Designing a minibinder against a DUF982 protein

How can a helical binder grip an exposed, glycine-rich loop that offers aromatic rings and backbone groups, yet is flanked by charges of both signs? That is the problem posed by this DUF982 domain-containing protein from the Rhizobium/Agrobacterium group. All structures and binding effects here are computed, and none comes from experiment.

Target sequence: MTSDVTEANDAVWSSPVRVRVGYGFPETIRGPREALEYLNWRWPVREGTYYIKALKECAACLQRKLPLENVRETFVLASIEAKMLN

Starting binder, 94 residues: MSIRERLEKRQKKLQKLGDRLYRKIKDEELMKEIEAEYDGVRSRALAAVQKLKAAESSARYKRRLSKLGKVVAEIEKELAELIEKFEKLLAELA

The target's loop runs from R20 to P26, with strand residues R18, E27 and T28 on either side and a helix nearby carrying E34, E37, Y38 and R42. Every change is made in the binder, and each mutant is compared with its parent, the best design up to that point.

1. What does R42Y do? Binder R42, on helix 2, forms a salt bridge with target E27 and hydrogen bonds to target Y38 and the T28 backbone, though it lies near the like charge of R30. Prediction: The mutant underperforms in silico and has no reliable pose. Tyrosine removes the possible repulsion, but losing the salt bridge probably costs more.

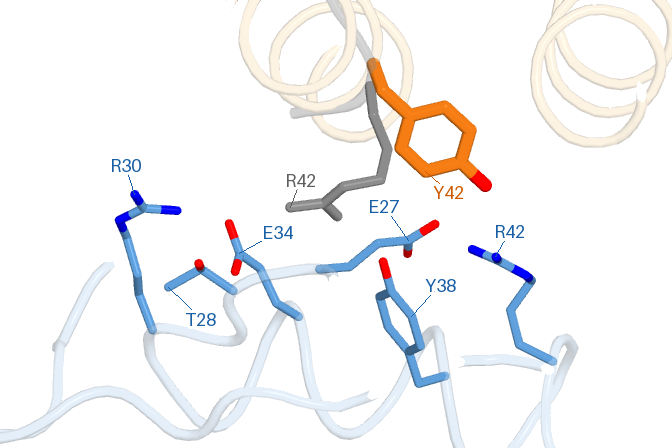
R42Y overlaid on the parent's pose near target E27, T28 and Y38, with the old side chain gray, the new one orange and target residues blue. Only one of the repeated predictions is pictured each time, with dashes for its possible hydrogen bonds; the text goes by what most predictions agree on, which may be fewer bonds.

2. How does Y22V/E35F fare? Binder Y22, on helix 1, hydrogen bonds to target R20 and packs against R20, G24 and F25. Binder E35, on helix 2, pairs with target R18 and rests on F25 and P26. Prediction: The pair is predicted to be deleterious, leaving the binder's placement uncertain. A broad ring and a salt bridge disappear together, so either could be responsible.

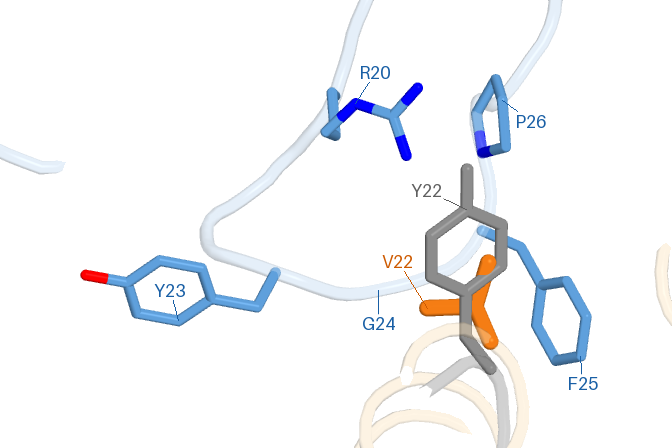
Y22V overlaid on the parent's pose near target R20, G24 and F25.

3. Can an amide replace the acid in E35Q? Binder E35 makes the salt bridge to target R18. Prediction: This mutant is less likely to bind, by the model, and no dependable complex emerges. Glutamine keeps glutamate's size and can hydrogen bond, which suggests that the negative charge itself matters.

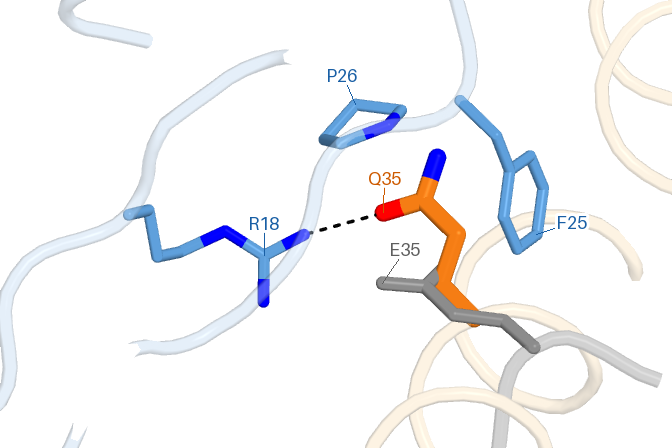
E35Q beside target R18, F25 and P26.

4. What follows from D19F/R42K? Binder D19, on helix 1, only grazes target Y23 and G24, while binder R42 engages E27, T28 and Y38. Prediction: The mutant underperforms in silico, with no trustworthy pose. Phenylalanine may fit poorly against the loop, or lysine may miss arginine's hydrogen bonds; this pairing cannot tell the two apart.

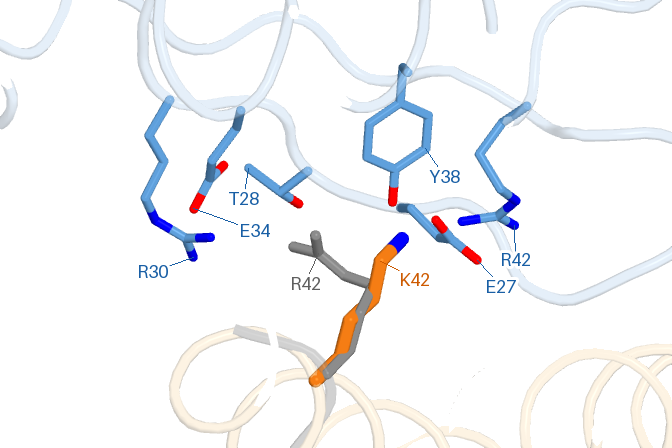
R42K overlaid on the parent's pose near target E27, T28 and Y38.

5. How does the site take D39H? Binder D39, on helix 2, forms a salt bridge with target R30. Prediction: The change is predicted to be deleterious, and the docking becomes uncertain. Histidine is bulkier and lacks the negative charge, so it may be a poorer neighbor for the target's arginine.

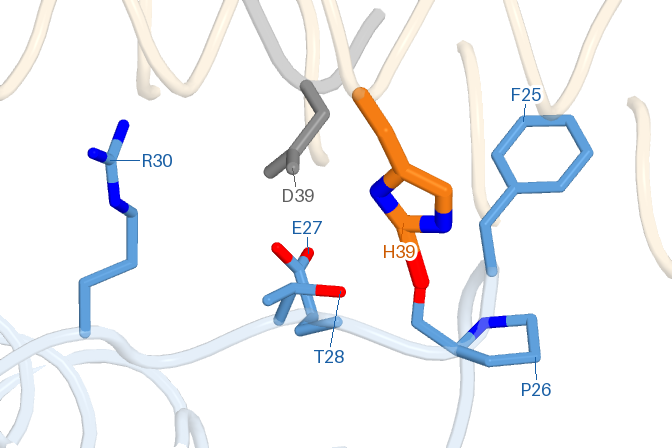
D39H beside target E27, T28 and R30.

6. What happens when Y22T keeps a hydroxyl but drops the ring? Binder Y22 lies across target R20, G24 and F25 and hydrogen bonds to R20. Prediction: Binding is less likely, by the model, which cannot place the binder with assurance. Threonine, like valine, is short and branched, and probably cannot cover the same stretch of loop.

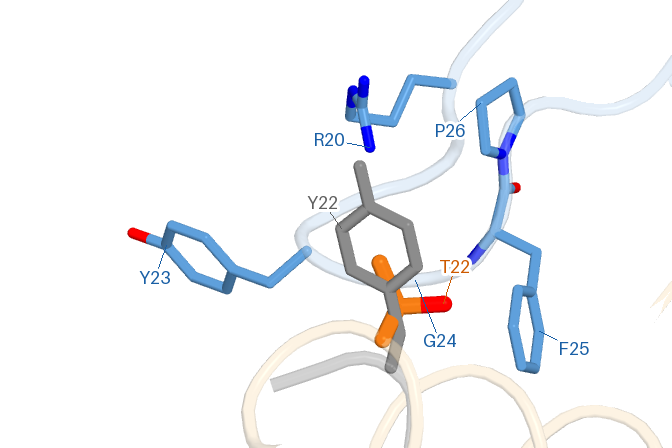
Y22T overlaid on the parent's pose near target R20, G24 and F25.

7. What about the hydrophobic change R42L? Binder R42 packs against target E27 as well as pairing with its charge. Prediction: The mutant underperforms in silico and yields no convincing arrangement. Leucine can pack, but it offers nothing to the carboxylate or to the T28 backbone, a likely drawback in such a polar spot.

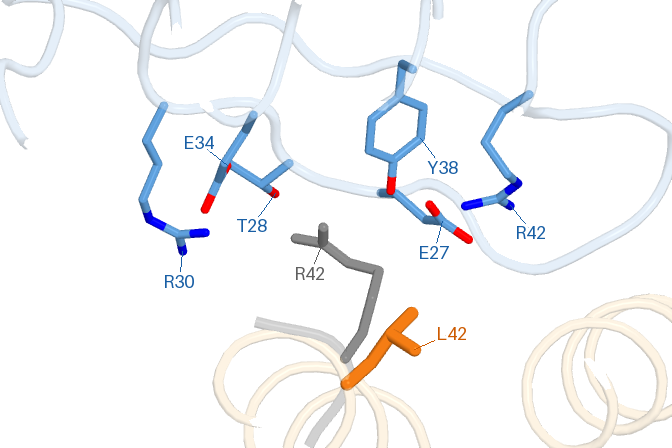
R42L overlaid on the parent's pose near target E27, T28 and Y38.

8. How does the small polar side chain of R42N compare? Binder R42 reaches target E27, T28 and Y38. Prediction: Asparagine is predicted to be deleterious, with the pose left in doubt. Its amide can donate hydrogen bonds, but it is uncharged and presumably too short to span these partners.

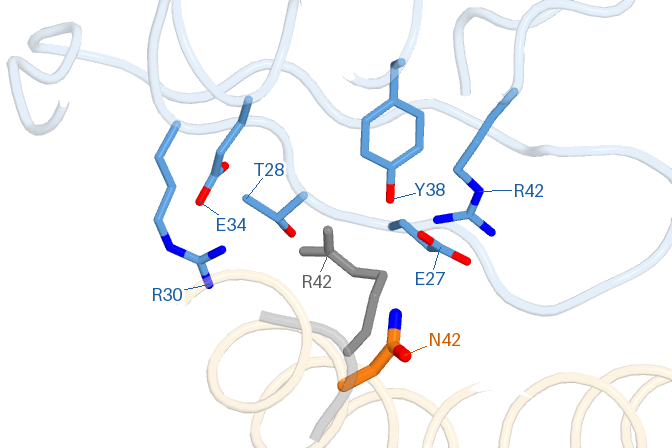
R42N beside target E27, T28 and Y38.

9. Does shape matter in L46I? Binder L46, on helix 2, packs against E34 and E37 on the target's helix. Prediction: The mutant is less likely to bind, by the model, and lacks a well-defined pose. Isoleucine branches closer to the backbone, which may hinder packing or suit the binder's helix less well.

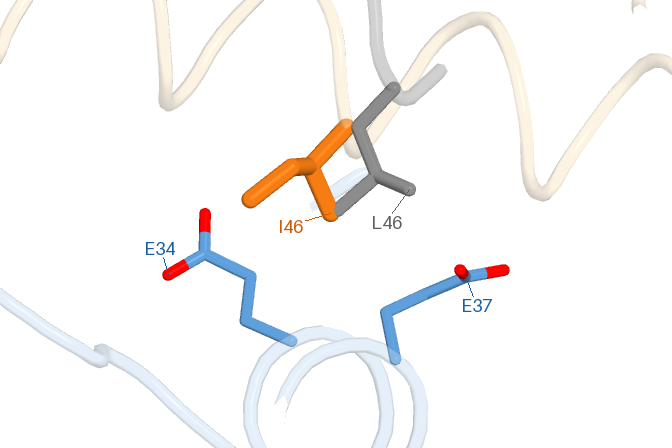
L46I beside target E34 and E37.

10. What does R42K do alone? Binder R42 combines its salt bridge to target E27 with hydrogen bonds to T28 and Y38. Prediction: Lysine underperforms in silico, again without a reliable complex. Positive charge appears insufficient: arginine's flat guanidinium can donate hydrogen bonds over a wider span. This change could account for the D19F/R42K result, leaving phenylalanine's effect unknown.

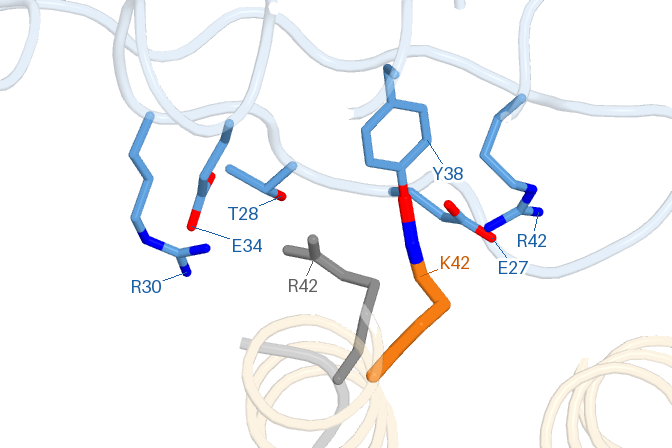
R42K beside target E27, T28 and Y38.

11. What comes of placing a ring by the loop with D19Y? Binder D19 makes only glancing contact with target Y23 and G24. Prediction: The change is predicted to be deleterious, and no firm pose results. The old contacts explain little, though the ring's bulk or the lost charge may be to blame.

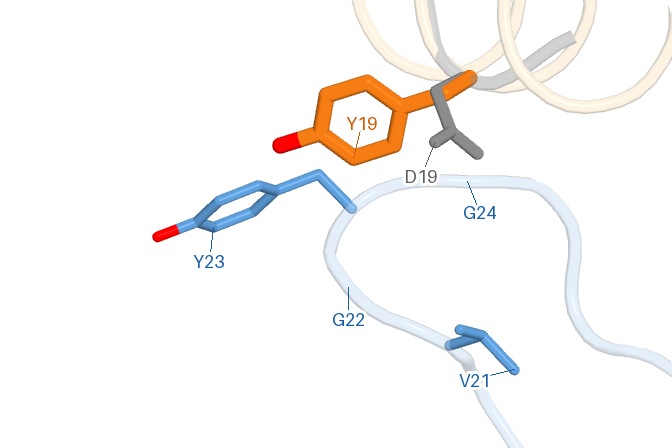
D19Y overlaid on the parent's pose near target Y23 and G24.

12. How does I34L/L46M compare? On helix 2, binder I34 packs on target F25, and binder L46 on target E34 and E37. Prediction: The mutant outperforms its parent in silico and replaces it. L34 keeps the F25 contact, M46 packs on target E34 and Y38, and binder S43 gains a hydrogen bond to E34. Flexible methionine may reach the aromatic ring more easily, and leucine favors helices, but neither change is tested alone.

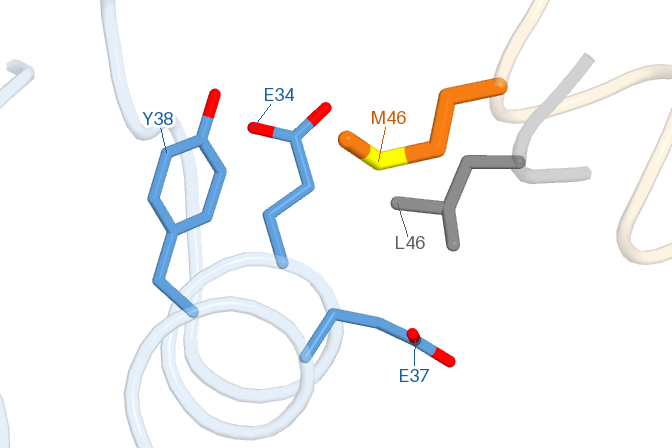
L46M beside target E34, E37 and Y38.

13. What does one more methylene do in D19E? Binder D19 just brushes target Y23 and G24. Prediction: The change is predicted to be beneficial and is carried forward. E19 packs on target G24, and binder L21 regains the F25 contact it had at the start. Glutamate probably reaches the loop while keeping the charge and avoiding a ring's bulk; it also suits a helix better than aspartate.

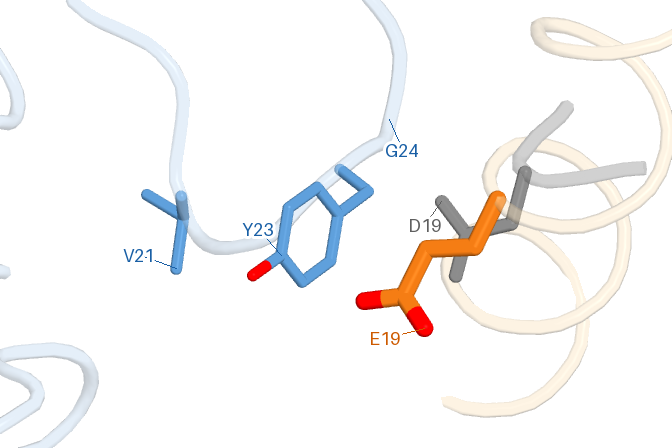
D19E beside target V21, Y23 and G24.

14. What is the effect of Q15H? Binder Q15, on helix 1, hydrogen bonds to target R42. Prediction: The mutant is more likely to bind, by the model, and becomes the parent. H15 instead packs on target V21 and hydrogen bonds to its backbone. Binder E19 shifts from G24 to Y23, packing there and bonding to the backbone, while M46 loses contact with target E34. Engaging the loop's backbone plausibly outweighs the contacts given up.

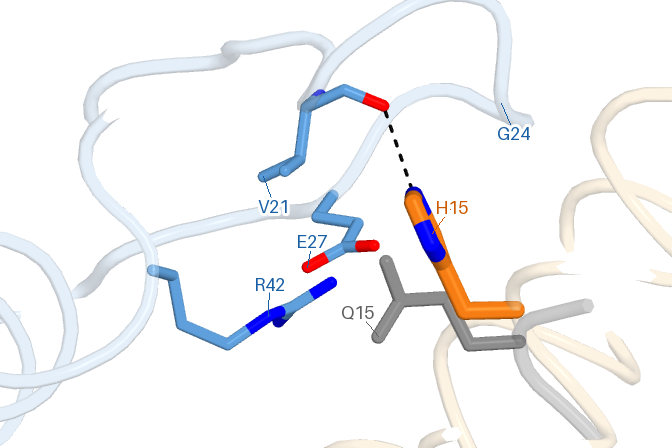
Q15H beside target V21, G24 and R42.

15. How do the smaller side chains of E35S/Y38V fare? Binder E35 pairs with target R18 and packs on F25 and P26. Binder Y38, also on helix 2, packs on F25 and E27 and hydrogen bonds to E27. Prediction: The mutant underperforms by a wide margin in silico, with no credible pose. It probably strips both charge pairing and cover from around F25, though the share due to each change is unknown.

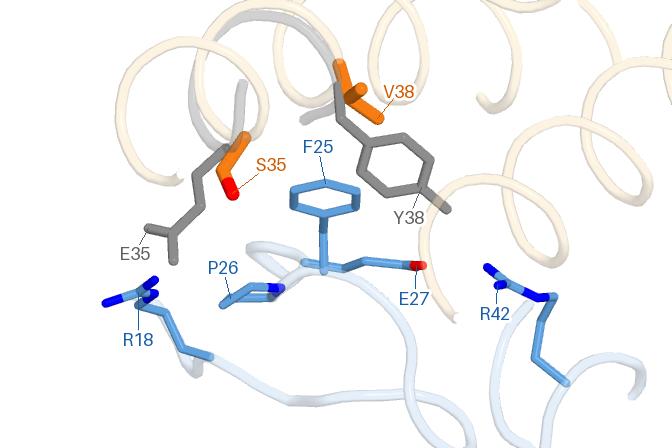
E35S/Y38V overlaid on the parent's pose near target R18, F25, P26 and E27.

16. What if E35D shortens the acid? Binder E35 extends past target F25 and P26 to R18. Prediction: The change is predicted to be strongly deleterious, and the binder's position is unresolved. Taken with E35Q, this suggests that the site needs both the charge and the reach of glutamate.

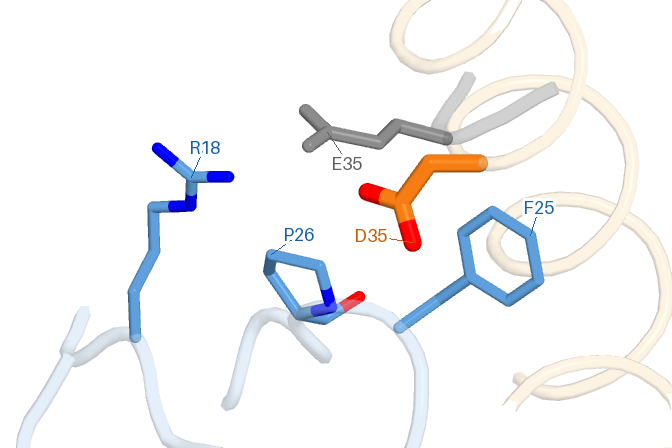
E35D overlaid on the parent's pose near target R18, F25 and P26.

17. What follows when E19R/R42E exchanges charges? Binder E19 packs on target Y23 and bonds to its backbone, while binder R42 engages E27, T28 and Y38. Prediction: Binding is far less likely, by the model, and no reliable pose is found. E42 would face the like charge of target E27, and R19 may not reproduce glutamate's backbone bond, but their effects cannot be separated.

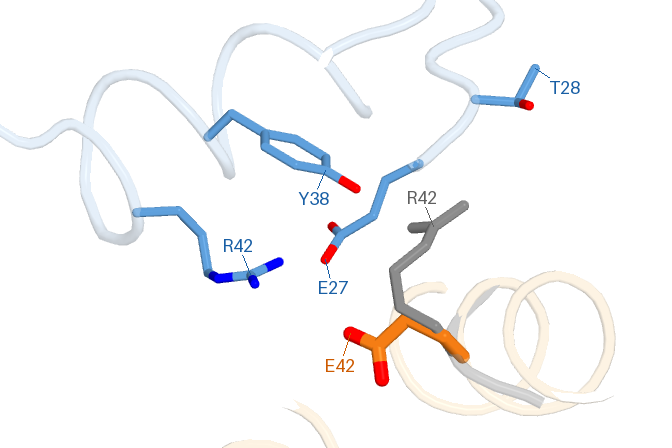
R42E overlaid on the parent's pose near target E27, T28 and Y38.

18. What does R23V do? Binder R23, on helix 1, has no persistent contact with the target. Prediction: The change is predicted to be about neutral, and the parent is retained. V23 makes no lasting contact either, which probably explains why such different chemistry is tolerated.

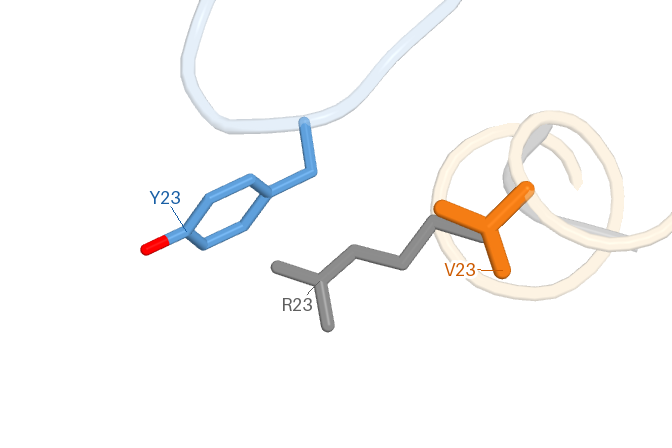
R23V near target Y23.

19. How does another ring serve in H15F? Binder H15 packs on target V21 and hydrogen bonds to its backbone. Prediction: The mutant greatly underperforms in silico. F15 still packs on V21, and binder M46 recovers its contact with target E34, but the backbone hydrogen bond is gone. Histidine's ring nitrogen therefore seems to supply something that packing alone cannot.

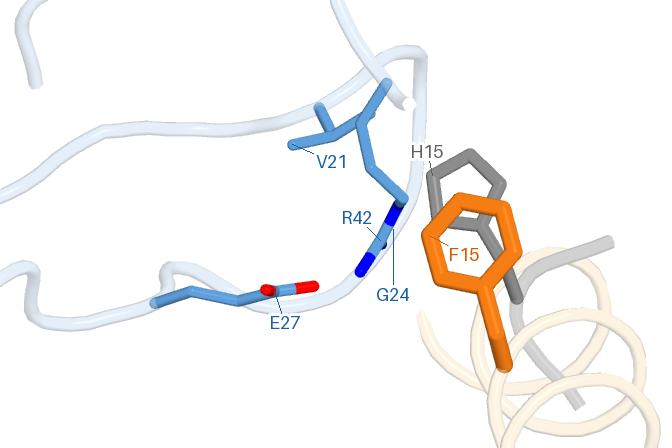
H15F beside target V21, G24 and R42.

The best design overall is mutant 14, which carries Q15H/D19E/I34L/L46M. It is predicted to be far more likely to bind than the starting design, and its interface is modelled with confidence.

Final binder: MSIRERLEKRQKKLHKLGERLYRKIKDEELMKELEAEYDGVRSRAMAAVQKLKAAESSARYKRRLSKLGKVVAEIEKELAELIEKFEKLLAELA

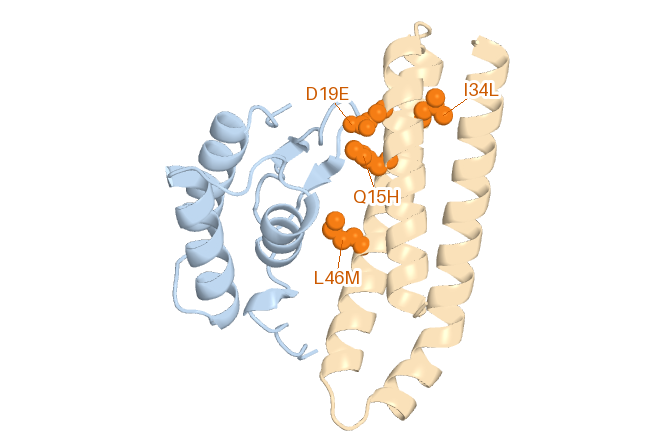
The final complex, with the target pale blue, the binder pale orange and the side chains that differ from the start as orange spheres.

What does this target want from a binder? The predictions favor a hydrophobic cradle for target F25, built from binder L21, Y22, M31, L34, E35, Y38 and F86. Around it they favor side chains with the right charge and reach: binder E35 for target R18, and binder R42 for target E27, T28 and Y38. Along the loop, they favor H15 and E19, which combine packing with hydrogen bonds to the backbone of target V21 and Y23.

In the final model, binder D39 hydrogen bonds to target T28 and M46 packs on target Y38. Binder Q50 and K53 add contacts with target R33 and E37, though their importance is untested.

The predictions argue against replacing binder R42, even with lysine, and against neutralizing or shortening E35. They also disfavor a short side chain at 22, tyrosine at 19, histidine at 39, isoleucine at 46 and a ring at 15 that cannot hydrogen bond.